Side-chain edits in a minibinder against a PRC-barrel protein

This site on a PRC-barrel domain-containing protein from Bacillaceae mixes greasy side chains, acidic ones and exposed strand backbone. A binder has to cover the hydrophobic surface while giving the polar groups partners to replace the water they lose. All effects on binding described here, like the structures themselves, come from computational prediction and are not measured at the bench.

Target sequence: METLLNLQTKEIVSVETGARMGYIIDLEIDVDSGLITDIIVGNRSSLAHLFNKRDEIIIPWEKIITLGNDVILVK

Starting 85-residue minibinder: SPELLTFEDILRNPEDVEYLRERLAEEGDEEAREKLREIDRLIELYRRYEEENGEPPPPEEARRIRRRVFPGGRKRRIRLRRRRQ

In the starting model, binder residues 74 to 81 pair through their backbone with the target stretch from I25 to V31. The binder's second helix meets target L4, L5 and Q8, its fourth helix faces the loop around target D32, and its N-terminal loop lies against target W61. Each trial edits the incumbent, the best design so far.

Trial 1. With F to Y at position 7 and L to F at position 20, predicted affinity falls sharply. In the incumbent, binder F7 rests against target I29 and binder L20 against target L4. The variant cannot be placed reliably, so its contacts are unknown. An added hydroxyl or extra bulk may suit these hydrophobic spots poorly. The starting design stays.

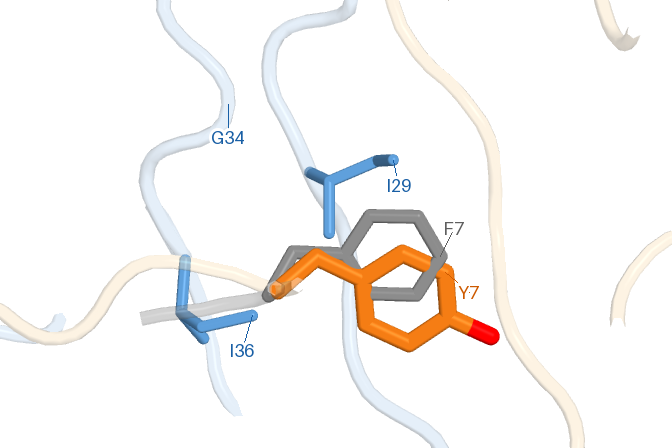
F to Y at position 7 near target I29, G34 and I36, with the old side chain gray, the new one orange and target residues blue. The close-ups each come from a single predicted structure, whose polar contacts are dashed; the text goes by what most predictions agree on, which may be fewer bonds.

Trial 2. The variant with D to L at position 16 and K to F at position 75 is predicted to engage the target less strongly than the incumbent. Binder D16 hydrogen-bonds to the backbone of target L4 and L5; leucine cannot, and meets target L7 and Q8 instead. Binder F75 gains target D30, while binder Y19 loses target L4 and L5. The missing hydrogen bonds are a plausible cause. Neither edit is kept.

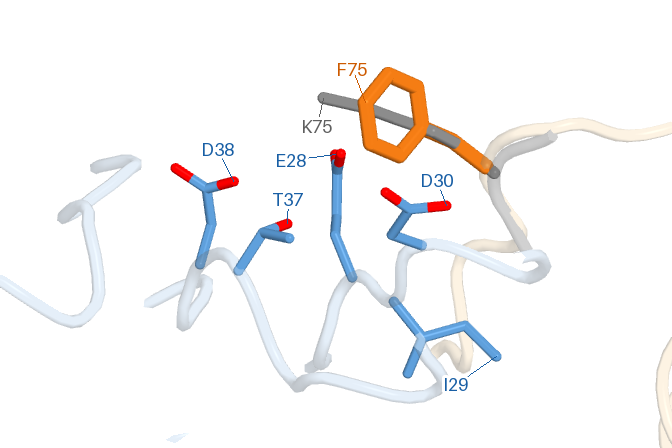
K to F at position 75, with target E28, D30 and D38.

Trial 3. The modelled outcome of R to Q at position 66 and I to V at position 78 is a large loss of engagement. Binder R66 hydrogen-bonds to the backbone of target V31, D32 and S33, and binder I78 covers target I29 from the paired strand. Shorter side chains may fall out of reach, but no dependable complex emerges to check this. The incumbent stands.

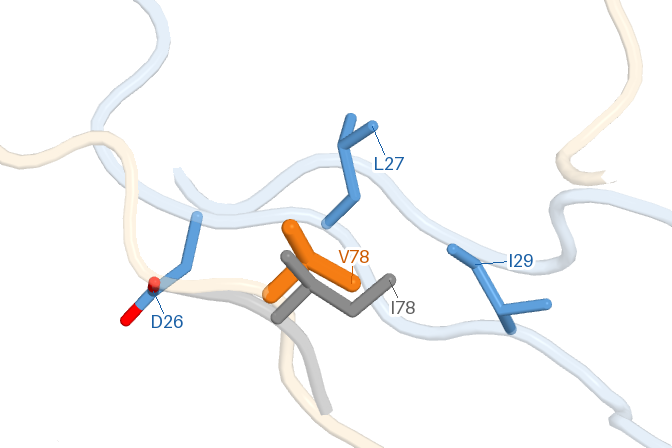
I to V at position 78, with target D26, L27 and I29.

Trial 4. Note on F to T at position 7 and L to Y at position 20: the pair weakens predicted affinity. Threonine keeps the backbone bond to target G34 and adds a side-chain bond there, but gives up target I29. Binder Y20 finds no stable partner, and binder Y19 loses target L4. Reduced hydrophobic cover probably outweighs the polar gain. Both edits are dropped.

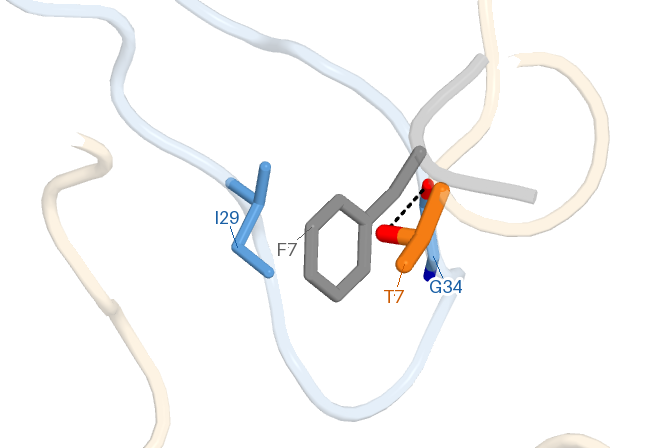
F to T at position 7, with target I29 and G34.

Trial 5. With L to P at position 4 and E to R at position 34, predicted affinity increases. Proline lies against target W61 as leucine does, binder position 34 in the third helix stays off the interface, and binder L5 loses target I36 and W61. The contacts do not explain the gain, though proline may stiffen the loop. This variant becomes the incumbent.

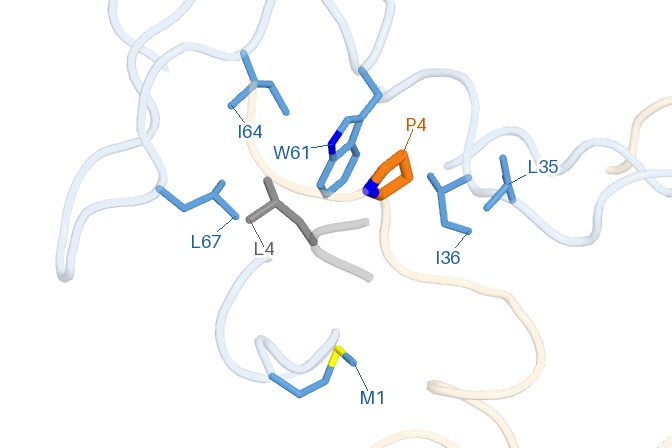
L to P at position 4, with target L35, I36 and W61.

Trial 6. Carrying N to L at position 13 and L to M at position 80, the binder is expected to engage less strongly than the incumbent. Binder L13 settles against target T3, and binder M80 trades side-chain contact with target I25 for Q8 and I24. Binder Y19 and R81 lose their hydrogen bonds to target Q8, perhaps disturbed by the longer methionine. The edits are discarded.

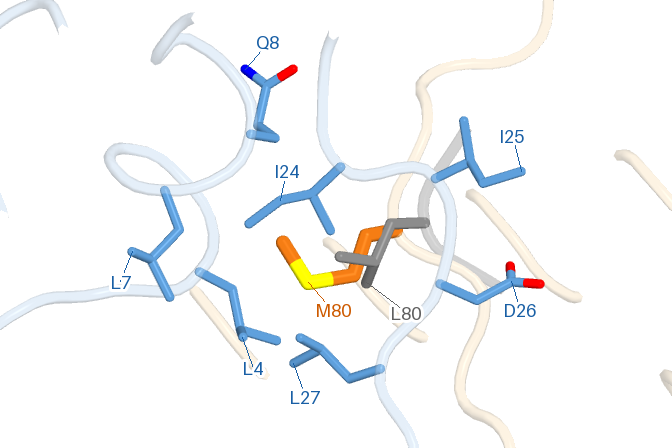
L to M at position 80, with target L4, Q8, I24, I25 and L27.

Trial 7. The computed outcome of Y to W at position 19 and R to V at position 74 is essentially unchanged engagement. Tryptophan still covers target L4, L5 and Q8, without tyrosine's hydrogen bond, and valine loses the backbone bond to target V31. Those bonds appear either dispensable or offset here. The incumbent remains.

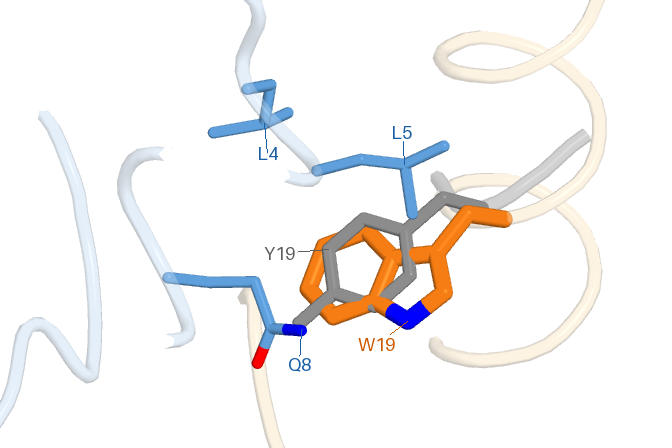
Y to W at position 19, with target L4, L5 and Q8.

Trial 8. Note on F to L at position 7: it improves predicted affinity. From the first helix, leucine keeps both the contact with target I29 and the backbone bond to target G34. No new contact accounts for the gain; a compact aliphatic group may simply fit better than a ring. This isolated edit carries forward.

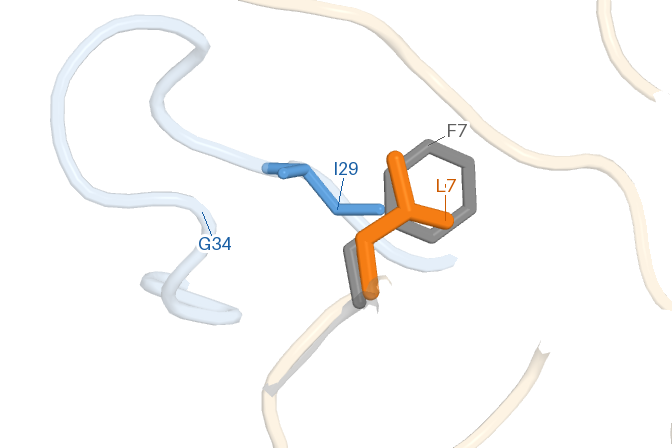
F to L at position 7, with target I29 and G34.

Trial 9. With S to M at position 1, P to A at position 2, T to S at position 6 and R to G at position 77, predicted affinity decreases. Glycine removes binder R77's salt bridges to target D26, E28 and E56, and generally favors strands poorly. The binder's N-terminus also loosens against target W61, E62 and I64. Either loss could contribute, and nothing is kept.

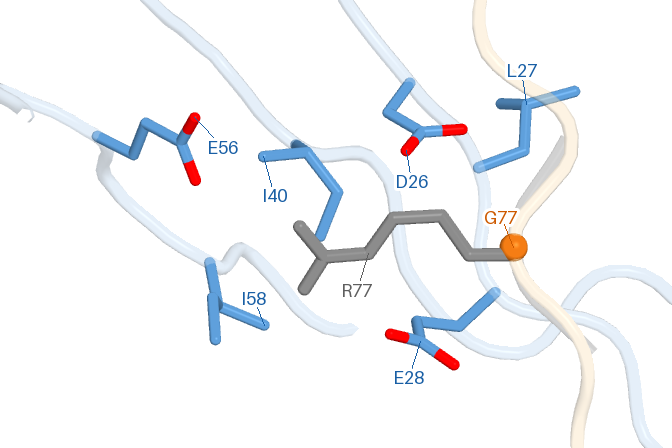
R to G at position 77, with target D26, E28, I40 and E56.

Trial 10. The variant with R to E at position 33 is modelled to engage about as strongly as the incumbent. Neither side chain makes lasting target contact from the third helix, which probably explains why charge reversal is tolerated. The incumbent stays.

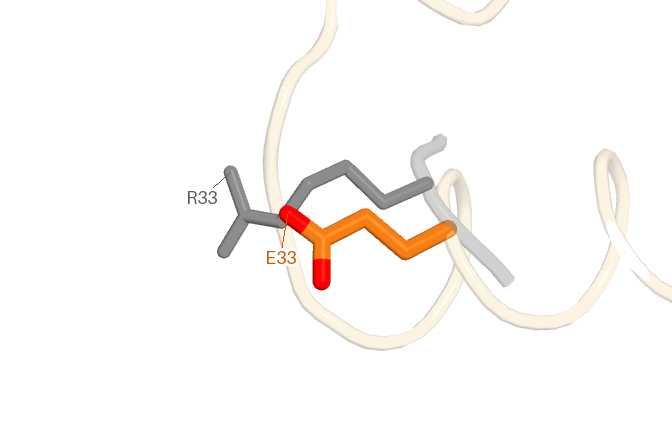
R to E at position 33, with no target residue near enough to draw.

Trial 11. For P to A at position 2 and E to Y at position 3, the predicted outcome is no real change in engagement. Alanine still touches target W61, I64 and L67, while the backbone hydrogen bond to W61 passes to binder Y3. The loop seems to swap contacts for equivalent ones. Neither edit is adopted.

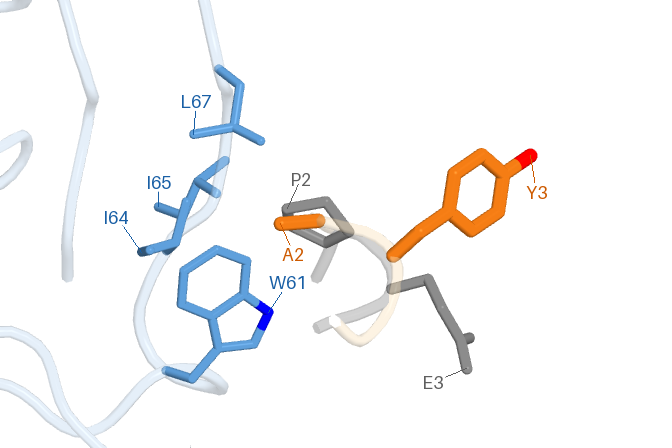
P to A at position 2 and E to Y at position 3, with target W61, I64 and L67.

Trial 12. Note on E to G at position 8 and R to W at position 82: computed affinity stays about level. Binder position 8 contributes little contact either way. Tryptophan spreads over target I24, I25 and R44, but binder R77 loses its salt bridge to target E28, so the changes may cancel. The incumbent holds.

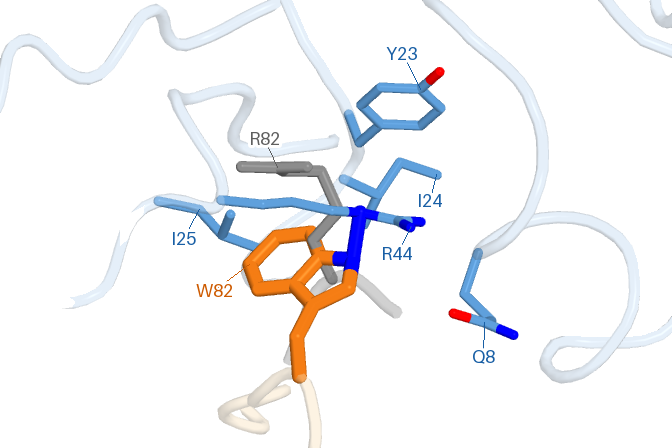
R to W at position 82, with target I24, I25 and R44 and the old binder overlaid on the new pose.

Trial 13. With F to I at position 70 and R to F at position 81, predicted affinity rises. Isoleucine preserves contact with target V31. Where binder R81 only grazes the target, F81 bonds to the backbone of target I25 and lies against I25 and R44. Replacing a positive charge near target R44 with a hydrophobic ring plausibly helps, although the edits are not separated. Both join the incumbent.

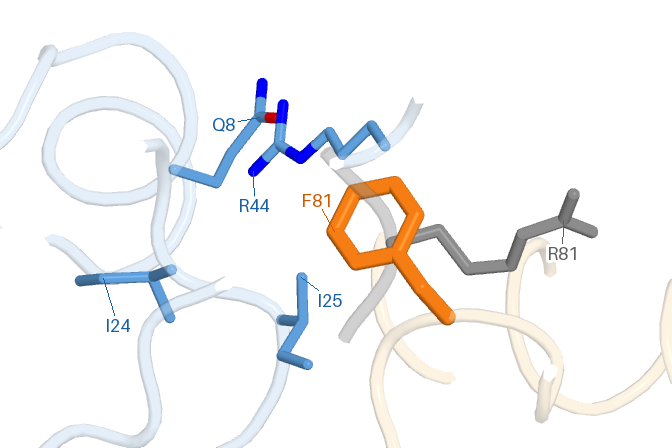
R to F at position 81, with target I24, I25 and R44.

Trial 14. Given L to V at position 5, E to N at position 27, D to G at position 29 and K to N at position 35, the binder is predicted to engage more strongly than the incumbent. Valine keeps the backbone bond to target I36, and its side chain meets target I36 and W61 instead of M1. Binder R79 regains a salt bridge to target D26. The other edits lie off the interface but could act through the fold. All are retained.

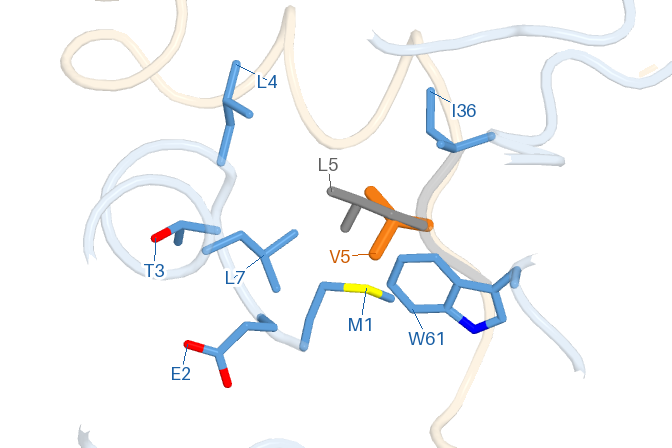
L to V at position 5, with target M1, I36 and W61.

Trial 15. The modelled outcome of T to I at position 6 and R to Y at position 66 is a loss of engagement. Binder I6 merely brushes target G34. Tyrosine bonds to that glycine's backbone but forfeits arginine's bonds to target V31, D32 and S33. A hydroxyl probably cannot replace the guanidinium group across this loop. The incumbent is unchanged.

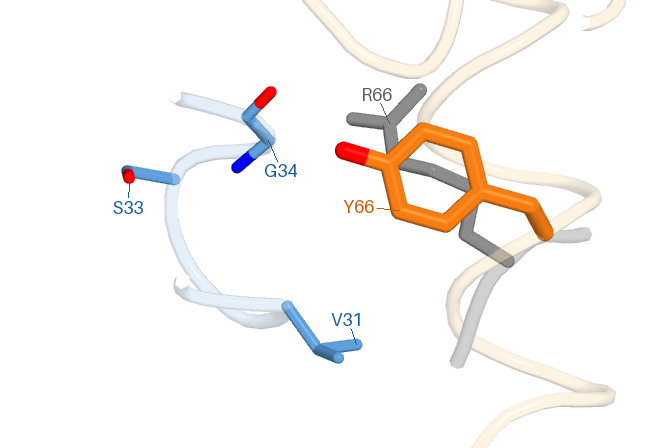
R to Y at position 66, with target V31, S33 and G34 and the old binder overlaid on the new pose.

Trial 16. Note on T to L at position 6, I to F at position 10, R to Y at position 83 and R to Q at position 84: predicted affinity is much the same. Binder L6 adds target L35, and binder F10 adds target L7, L27 and I36. Binder Y83 exchanges salt bridges with target D26 and E56 for contact with A48 and R54, while binder Q84 remains unengaged. Hydrophobic gains may balance electrostatic losses. None is kept.

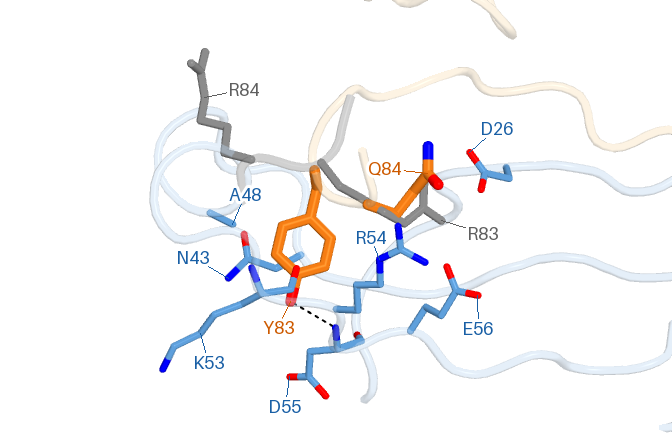
R to Y at position 83 and R to Q at position 84, with target D26, A48, R54 and E56.

Trial 17. With N to M at position 13, predicted affinity is maintained. Both residues only skim target T3 from a binder loop, so polarity seems to matter little here. The incumbent stays.

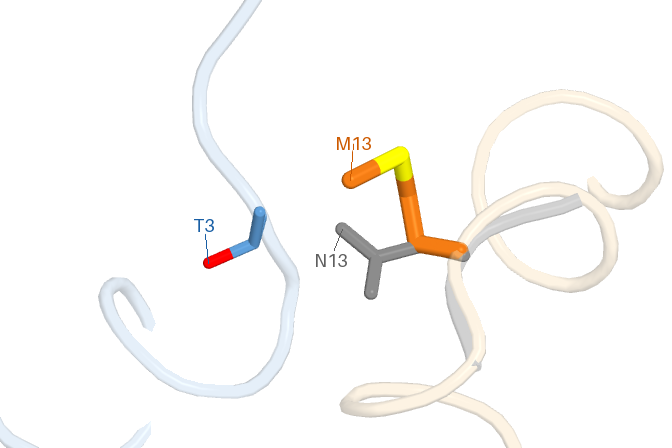
N to M at position 13, with target T3.

Trial 18. The variant with G to I at position 73 and R to K at position 83 is expected to engage about as strongly as the incumbent. Isoleucine hardly reaches target V31. Lysine keeps the salt bridge to target D26 but not E56. Binder R84 gains one with target D55 as binder R74 loses one with target D30, apparently a near-even exchange. The edits are set aside.

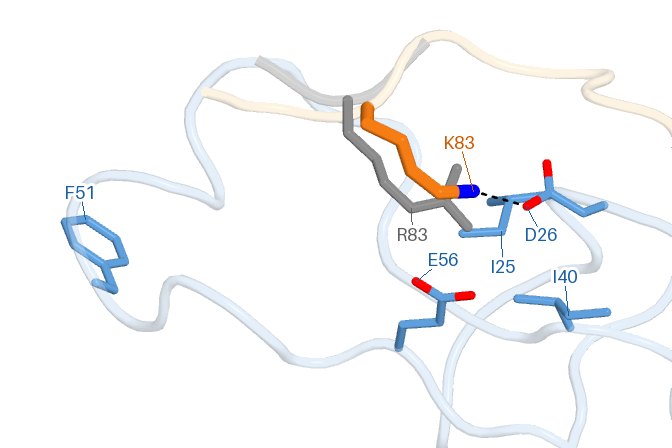
R to K at position 83, with target I25, D26 and E56.

The best design is the incumbent from trial 14, which also carries the edits of trials 5, 8 and 13 and is predicted to bind far better than the start.

Final sequence: SPEPVTLEDILRNPEDVEYLRERLAENGGEEARRNLREIDRLIELYRRYEEENGEPPPPEEARRIRRRVIPGGRKRRIRLFRRRQ

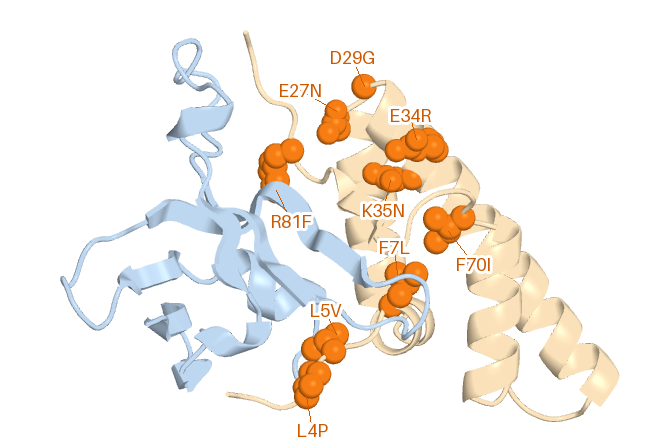
The final complex, with the target pale blue, the binder pale orange and side chains that differ from the start as orange spheres.

The predictions favor a binder strand paired along target I25 to V31, with positive side chains at binder positions 77, 79 and 83 facing the acidic patch around target D26. They also favor keeping binder D16 and R66 to hydrogen-bond with target backbone, and an aromatic residue at binder position 19 over target L4 and L5. Leucine at binder position 7 is the only gain shown in isolation. Binder P4, V5 beside target I36 and W61, I70 against target V31, and F81 against target I25 and R44 are favored within combinations. The predictions argue against trading polar anchors for hydrophobic bulk or stripping the charge at binder position 77, and suggest caution with aromatics at binder position 20, though all of these come from combined edits.